# Mutations at a nanobody's interface with an RNA methyltransferase domain

The target was the ribosomal RNA adenine methylase transferase N-terminal domain-containing protein from Candidatus Beckwithbacteria.

Target sequence, possibly a single domain of the protein: MRKSILYNQNFFKDQRLVELIVRRLNIGPNDFVYEIGPGRGMITRELAKTAGKVVAVEIDPRLCLHLQVEFTANPQVKIINADWLNYRVPESNYKVFANIPFNLTAKIVNRLVTDRKFMEAFLVV

Starting nanobody, numbered sequentially along the chain: QVQLQESGGGLVQPGGSLRLSCAASGSLSSMYIMGWYRQPPGKQREWVATILRDGKEYYADSVKGRFAISRDNAKNTVYLQMNDLKPEDTAVYYCNAKNPYSESWGQGTQVTVSS

Computed backbone of the complex, before any changes:
């Protein structure tokens, strides 16, 4: 595996912490980010400010629709309804940001370890 | 899959008006979000306006008060009425339709605002 997987439990409650972690990951205009489980889009909003392209993968179609409406103004952000565990990422050299239920974390970590195409992953549980 | 085709672009003087149409091949009832985007010369594609299936409308600040989006479900068509056109409105205009499962783009129609 080329890059580390980072873990933080308090991240998602505070927008300032989200901003700080996005900065620590050095995410900028040349970065392509896959977000797993965007939920209500707290992390997605910070990624939209800084990343060159964001693909947010949301399993709940109603949350997906809400996010699609919110991010219509940001064409660099794409929200798709899919299950990450069954989604084949066509790209290489992407960063991963994930906010997922604890019961899926092991499966997602195993998928990331097996898939050597990502550069860096940050997981919030 | 819904296929989208724009029409109504052209050359217009500053202060003029155009109405763009976006015709869909198939029902728009499953496409909750319809919108218009534009790509000015040498610039990235930018958002213009969105209309939801329930009729809610959203506009970019640069076009508020001048542009109006509307939706005719019986004709499977979305419109963009563009009034008080300015040279900075010059762009290729693209129609977009999406729901959580699919997204379609039109091929684009050129709008040129020039004296």
């Amino acid at each position: 595996m080329r890059k580390s997987i980072l873990y933080n439990q308090n991240f998602f409650k505070d927008q300032r912490l989200v901003e700080l972690i996005v900065r620590r990951l050095n995410i900028g205009p040349n970065d392509f980010v896959y977000e797993i489980g965007p939920g209500r889009g707290m992390i997605t909003r910070e990624l939209a400010k800084t990343a060159g392209k964001v693909v947010a993968v949301e399993i709940d179609p109603r949350l997906c629709l809400h996010l699609q409406v919110e991010f219509t103004a940001n064409p660099q952000v794409k929200i798709i309804n899919a299950d990450w565990l069954n989604y084949r990422v066509p790209e290489s050299n992407y960063k991963v940001f994930a906010n997922i239920p604890f019961n899926l974390t092991a499966k997602i970590v195993n998928r990331l370890v097996t898939d050597r195409k990502f550069m860096e992953a940050f997981l919030v549980v | 899959q819904v296929q989208l085709q724009e029409s109504g672009g052209g050359l217009v003087q500053p202060g003029g008006s155009l109405r763009l149409s976006c015709a869909a091949s198939g029902s728009l009832s499953s496409m909750y979000i319809m919108g218009w985007y534009r790509q000015p010369p040498g610039k990235q594609r930018e958002w213009v306006a969105t209309i939801l299936r329930d009729g809610k409308e959203y506009y970019a600040d640069s076009v508020k008060g001048r542009f109006a989006i509307s939706r005719d479900n019986a004709k499977n068509t979305v419109y963009l009425q563009m009034n008080d056109l300015k040279p900075e409105d010059t762009a290729v205009y693209y129609c977009n339709a999406k729901n959580p499962y699919s997204e379609s783009w039109g091929q684009g129609t050129q709008v040129t605002v020039s004296s």

All structures and changes in binding described here were predicted by computer, and none was measured in the laboratory.

## CDR contacts with the target's helical surface

The first variant combined Leu52Arg in CDR2 with Asn99Trp and Tyr101Val in CDR3, and seemed in prediction to diminish affinity greatly. In its parent, the best design so far, Leu52 packed against target Val69, the Asn99 backbone hydrogen-bonded to target Gln68, and Tyr101 lay against target Pro61 and Asn81. The variant could not be placed reliably on the target. A charge beside valine, added bulk at 99 or the missing aromatic ring could each have been responsible.

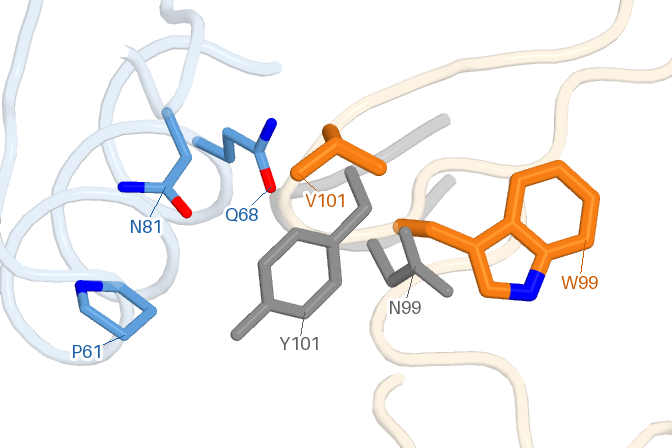
Tyr101Val and Asn99Trp, laid onto the parent's pose near target Pro61, Gln68 and Asn81, with old side chains gray, new ones orange and target residues blue. Throughout, dashed lines are the polar contacts of just the one model drawn; only those that persist from model to model count as bonds in the text.

By the model's reckoning, the Ile33Val variant was a weaker binder than the parent. Ile33, in CDR1, had rested on Leu65, Gln68 and Val69 of the target's helical surface. Valine is shorter by one carbon and may have filled this largely nonpolar site less well in this parent, although its position was too uncertain to confirm that.

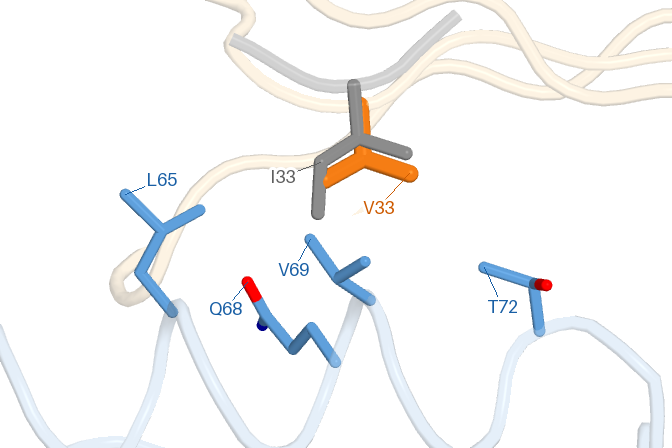
Ile33Val beside target Leu65, Gln68, Val69 and Thr72.

For Tyr32Lys, the predicted affinity was severely compromised. The CDR1 tyrosine had packed against target Leu65, and no dependable arrangement emerged with lysine. A flexible, charged side chain was plausibly a poor partner for the leucine.

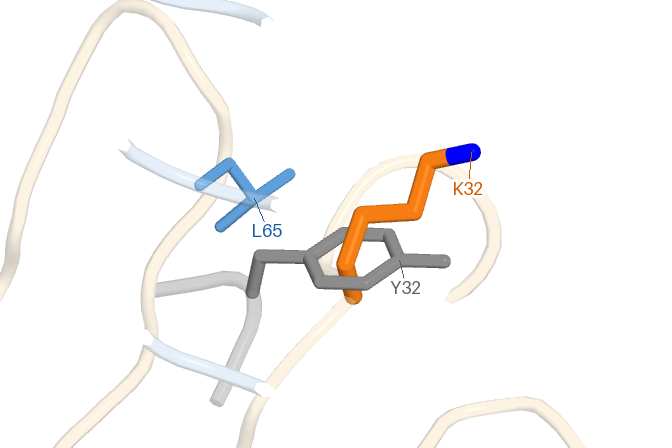
Tyr32Lys next to target Leu65.

Computed scoring placed Lys98Arg far below the parent. Lys98, in CDR3, had lain against target Gln68, and the variant's binding geometry was unresolved. Since arginine keeps the positive charge, the result suggested that the site was sensitive to shape, with the broad guanidinium group fitting less well than lysine's slender tip.

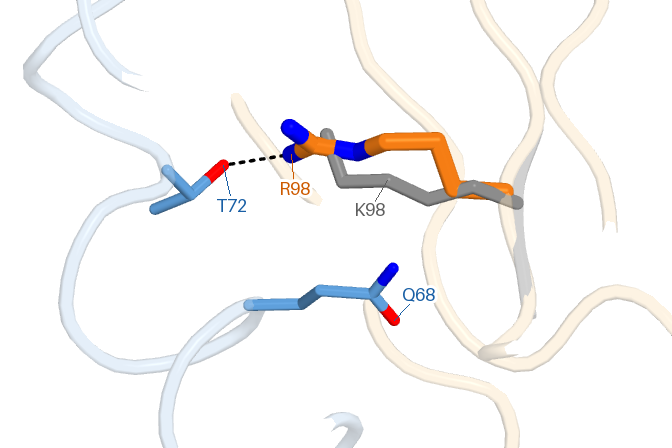
Lys98Arg with target Gln68 and Thr72.

Met34Leu seemed to diminish the modelled affinity sharply. Met34 of CDR1 had no sustained contact with the target, yet the variant lacked a trustworthy docking, so contacts did not explain the loss. This position usually faces the core of a nanobody, where a branched leucine might disturb the support for the loop.

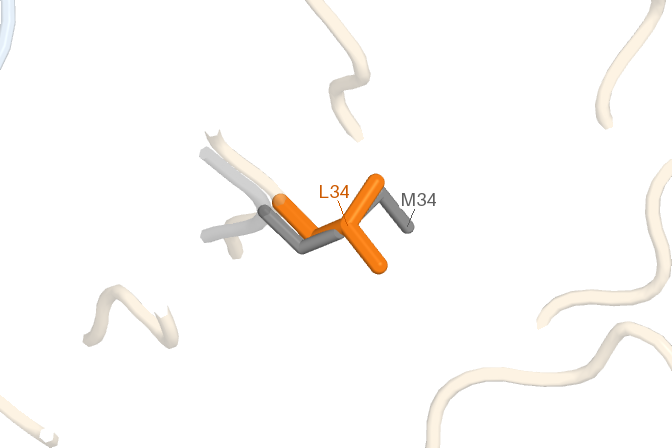
Met34Leu, with no target residue close enough to be drawn.

The model reckoned the Asn99Ser variant a much weaker binder than the parent, and could not position it with confidence. Binder Asn99 had bonded to target Gln68 through its backbone, which serine also possesses. The asparagine side chain may therefore have mattered indirectly, by shaping CDR3.

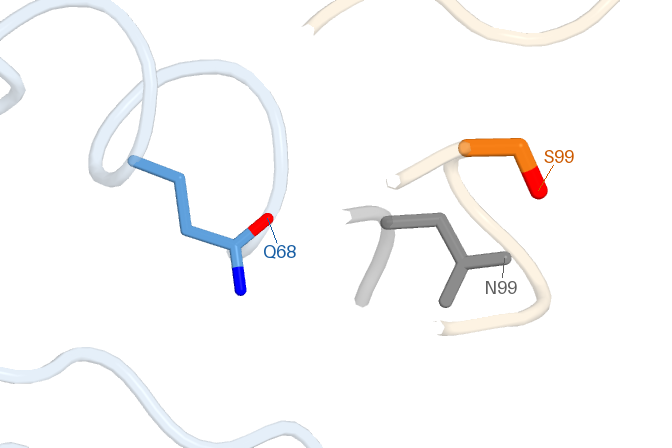
Asn99Ser beside target Gln68.

With Tyr32Asn and Ile33Val in CDR1 and Glu57Leu in CDR2, the predicted affinity was improved, and this variant became the parent. Asn32 packed on target Leu65 as the tyrosine had, whereas Val33 only grazed target Leu65, Gln68, Val69 and Thr72. Position 57 made no lasting contact before or after, and binder Pro100 lost its packing on Leu65. These lighter contacts did not account for the gain. Because Ile33Val had been unfavorable alone, the benefit presumably came from one or both of the other mutations, or from the combination.

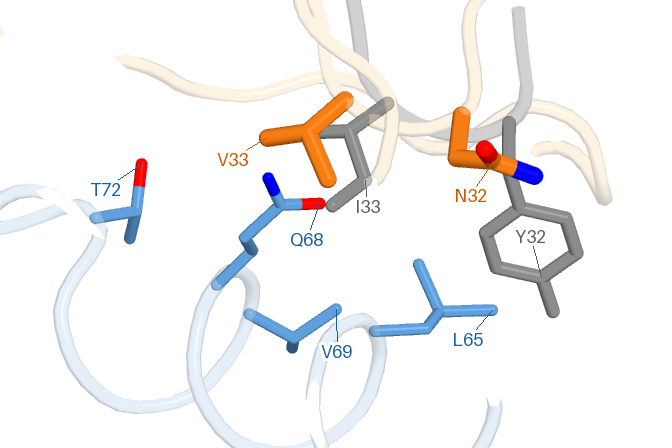
Ile33Val and Tyr32Asn near target Leu65, Gln68, Val69 and Thr72.

## CDR2 and the CDR3 loop

The combination of Thr50Tyr, Leu52Met and Pro100Thr was predicted to rank far below the new parent. There, Thr50 of CDR2 packed on target Thr72 and hydrogen-bonded to it, while Leu52 met target Val69. Pro100 of CDR3 sat against target Cys64 and formed a main-chain hydrogen bond with target Asn81. No reliable complex was obtained for the variant. Tyrosine may have been too large for threonine's place, but its effect could not be separated from those of the other mutations.

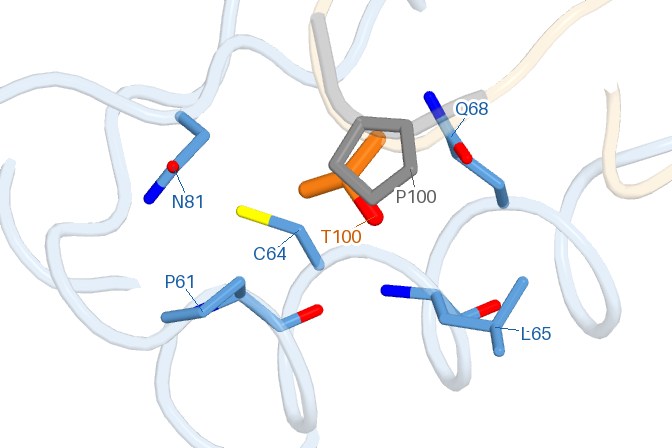
Pro100Thr, laid onto the parent's pose near target Pro61, Cys64, Leu65, Gln68 and Asn81.

Pro100Gly seemed to diminish the computed affinity greatly, and left the nanobody's placement uncertain. Glycine removed the ring that had touched target Cys64 and freed a backbone that proline had restrained. In this parent, the looser loop may have failed to settle against the target.

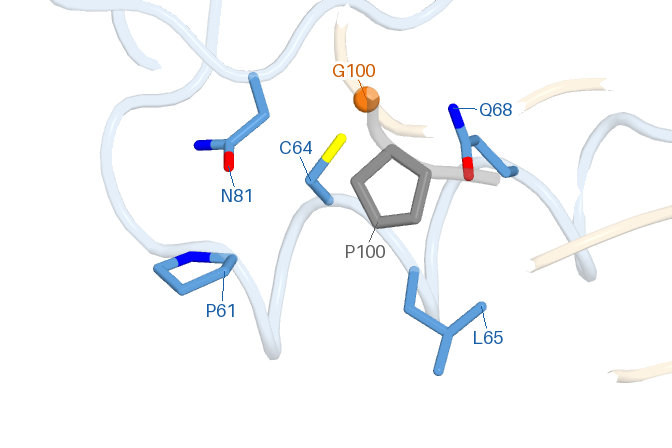
Pro100Gly among target Pro61, Cys64, Leu65, Gln68 and Asn81.

According to the model, the Glu103Gly variant was a weaker binder than the parent. Glu103 of CDR3 had brushed Lys78 on a strand of the target, while glycine made no persistent contact. Even at the rim of an interface opposite charges attract, and losing that attraction could explain the decline.

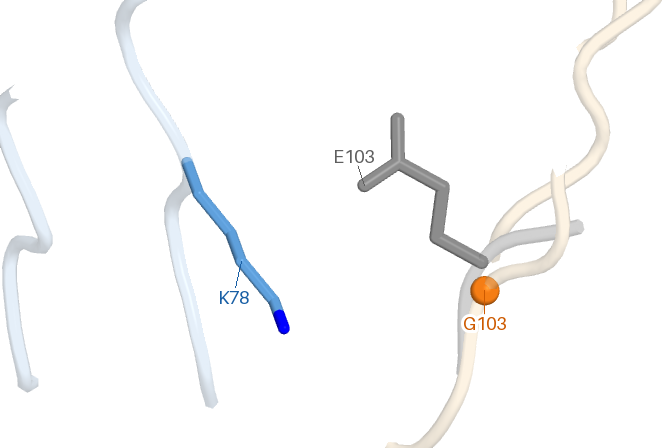
Glu103Gly and target Lys78.

For Pro100Gln, the predicted affinity was heavily compromised. The parent's proline had packed on target Cys64 and shared a backbone bond with target Asn81, but the variant's contacts could not be established. A long polar side chain may have been hard to accommodate there, and it would also have left the loop less constrained.

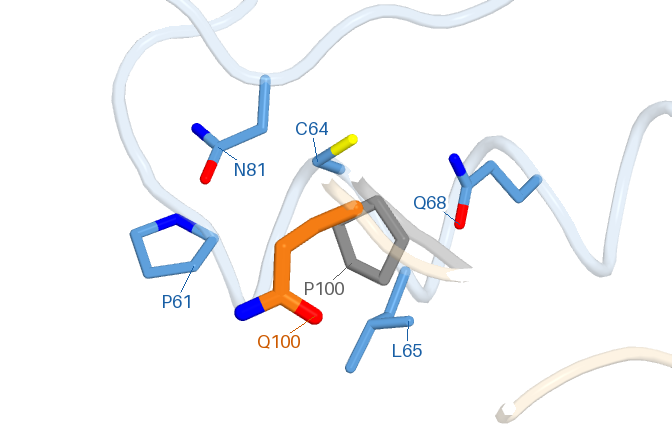
Pro100Gln near target Pro61, Cys64, Leu65, Gln68 and Asn81.

Computed scoring put Tyr58Lys above the parent, and the mutation was carried forward. Tyr58 of CDR2 had made no regular contact, whereas the lysine lightly touched target Val69 and Thr72. Binder Pro100 also regained its packing on target Leu65. Since the lysine's own contacts were faint, a small adjustment in how the nanobody sat may have contributed.

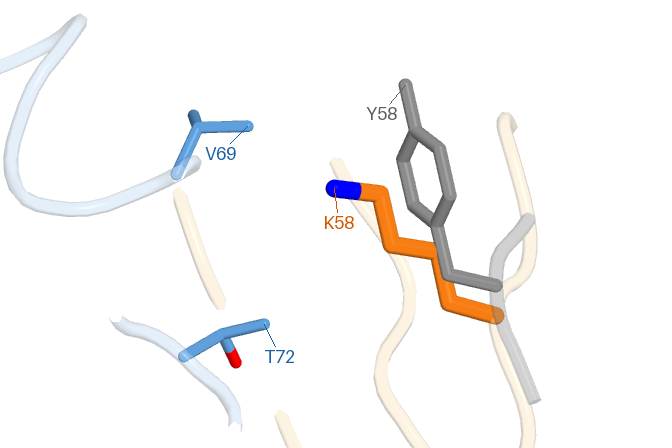
Tyr58Lys beside target Val69 and Thr72.

Lys98Ala seemed, in the prediction, to diminish affinity severely. Alanine lacks the long chain that binder Lys98 had laid against target Gln68, and the variant had no well-defined binding mode. Together with the arginine result, this suggested that the site needed a side chain that was both long and narrow.

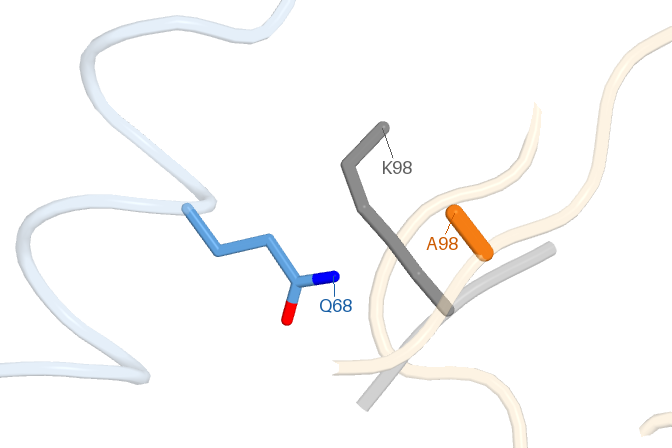
Lys98Ala next to target Gln68.

## CDR3 and CDR1 around target Gln68 and Leu65

Pro100Gly was then made in the parent carrying Lys58, and by the model's reckoning it gave a stronger binder, which became the parent in turn. Proline had packed on target Pro61, Cys64 and Leu65 and bonded to the backbone of target Asn81. Glycine gave up these contacts and hydrogen-bonded through its backbone to target Gln68, while binder Asn99 lost its bond to that residue.

The same mutation had been strongly unfavorable in a parent that differed only in having Tyr58. One possible reading is that Lys58 steadied the nanobody enough for a flexible CDR3 to adopt a new arrangement, although the contacts did not establish such a link.

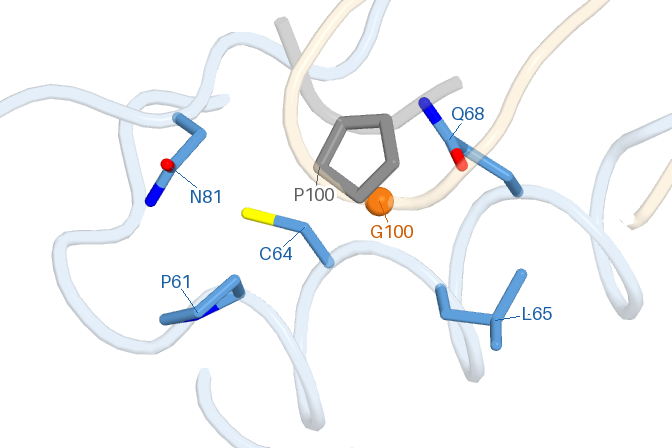
Pro100Gly in the Lys58 parent, with target Pro61, Cys64, Leu65, Gln68 and Asn81.

With Asn32Asp, Val33Ala and Gly100Ser together, the predicted affinity was badly compromised. In the parent, Asn32 packed on target Leu65, Val33 skimmed target Leu65, Val69 and Thr72, and Gly100 bonded to target Gln68. The variant could not be docked convincingly. It placed a charge beside the leucine, shortened a nonpolar side chain and restricted the CDR3 backbone, any of which might have been costly.

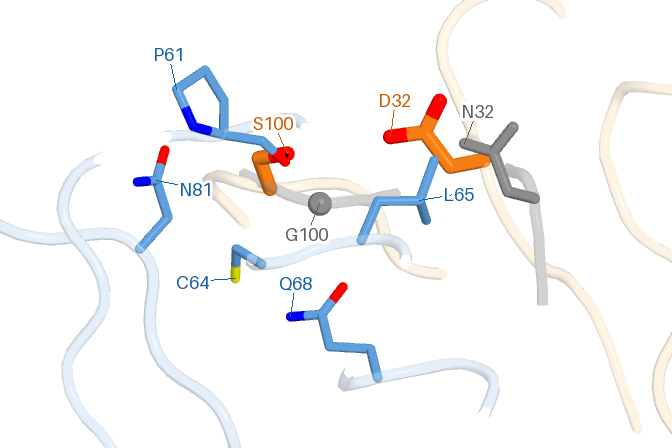
Gly100Ser and Asn32Asp near target Pro61, Cys64, Leu65, Gln68 and Asn81.

Glu103Tyr was predicted to fall far below the parent. The binder's glutamate had made a glancing contact with target Lys78, and the tyrosine variant yielded no credible pose. Both glycine and tyrosine removed the negative charge, which supported an electrostatic role for this position. The bulky ring may have added crowding.

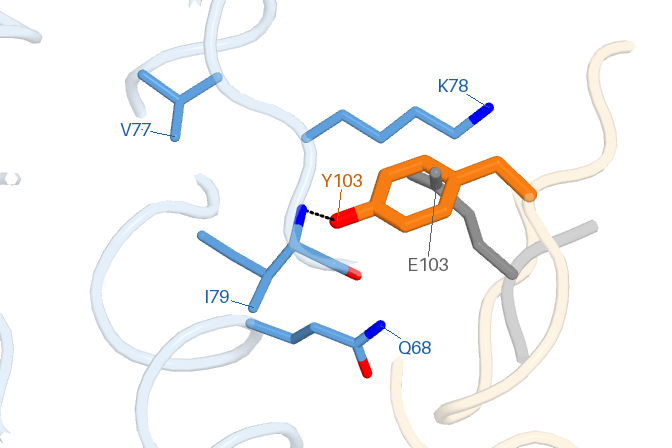
Glu103Tyr beside target Gln68, Val77, Lys78 and Ile79.

Leu28Ile, Asn32Tyr and Gly100Pro in combination seemed to diminish the modelled affinity. Position 28 of CDR1 had no stable contact with either side chain, and Tyr32 packed on target Leu65 as asparagine had. Pro100 exchanged glycine's bond to target Gln68 for packing on target Pro61 and a backbone bond to target Asn81. Binder Asn99 recovered its bond to Gln68, and binder Tyr101 again packed on Asn81. Much of the starting CDR3 arrangement thus returned, yet the variant fared worse, a reminder that added contacts need not mean a better design.

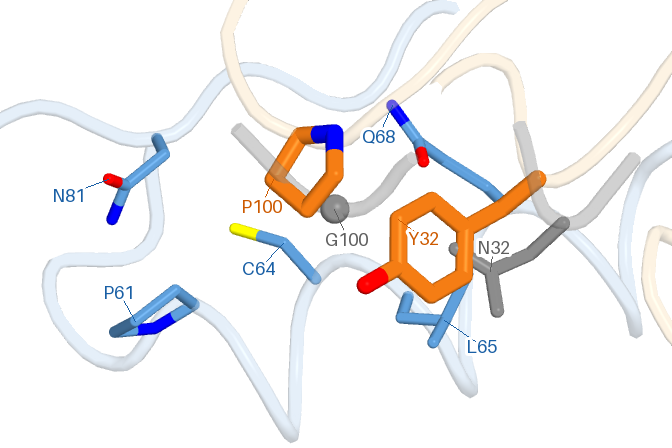
Gly100Pro and Asn32Tyr with target Pro61, Cys64, Leu65, Gln68 and Asn81.

The model judged the variant with Asn32Thr, Gly100Asp and Tyr101Ala a much weaker binder than the parent. The mutations altered the binder residues that had met target Leu65, Gln68 and Pro61, respectively, and the resulting pose was unreliable. Removing the ring from Pro61 or putting a charged side chain in glycine's place could have caused the loss, but no single mutation was isolated.

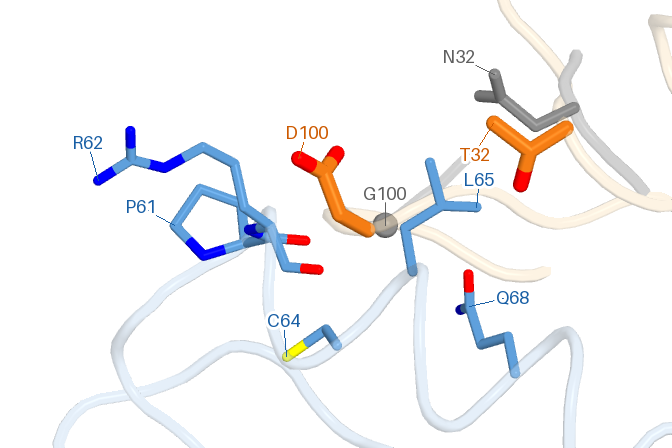
Gly100Asp and Asn32Thr, laid onto the parent's pose near target Pro61, Arg62, Cys64, Leu65 and Gln68.

## The interface as a whole

The best design carried Tyr32Asn, Ile33Val, Glu57Leu, Tyr58Lys and Pro100Gly. It was predicted to bind far better than the starting nanobody, with moderate confidence in its modelled interface.

Final sequence: QVQLQESGGGLVQPGGSLRLSCAASGSLSSMNVMGWYRQPPGKQREWVATILRDGKLKYADSVKGRFAISRDNAKNTVYLQMNDLKPEDTAVYYCNAKNGYSESWGQGTQVTVSS

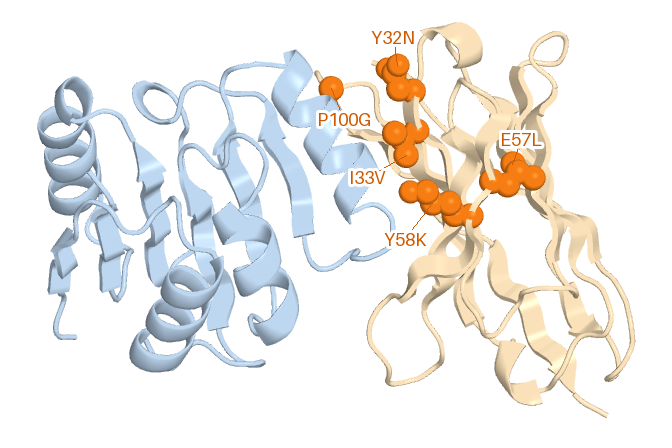
The final complex, with the target pale blue, the binder pale orange and the side chains that differ from the start as orange spheres.

The predictions favored a binder that covered the target's helical surface from Pro61 to Val69. Binder Tyr101 supplied a ring against Pro61, Asn32 an uncharged side chain against Leu65, and Leu52 a nonpolar one against Val69, although positions 52 and 101 were only ever mutated alongside others. Target Gln68 was met by the long, narrow Lys98 and by the backbone of Gly100, with glycine preferred only once Lys58 was present.

The framework covered the adjoining target loop. Binder Tyr37 hydrogen-bonded to the backbone of Thr72 and packed on Pro75, while Trp47 lay against Thr72 and Ala73. Neither aromatic residue was varied, so the case for them rested on contacts alone.

The predictions also favored keeping the binder's acidic Glu103 near target Lys78, and retaining Met34 and Asn99 even though neither was a principal contact in the final design. They argued against lysine at binder position 32, arginine or alanine at 98, and glutamine at 100. They gave no support to valine at 33 or glycine at 100 apart from the mutations that accompanied them.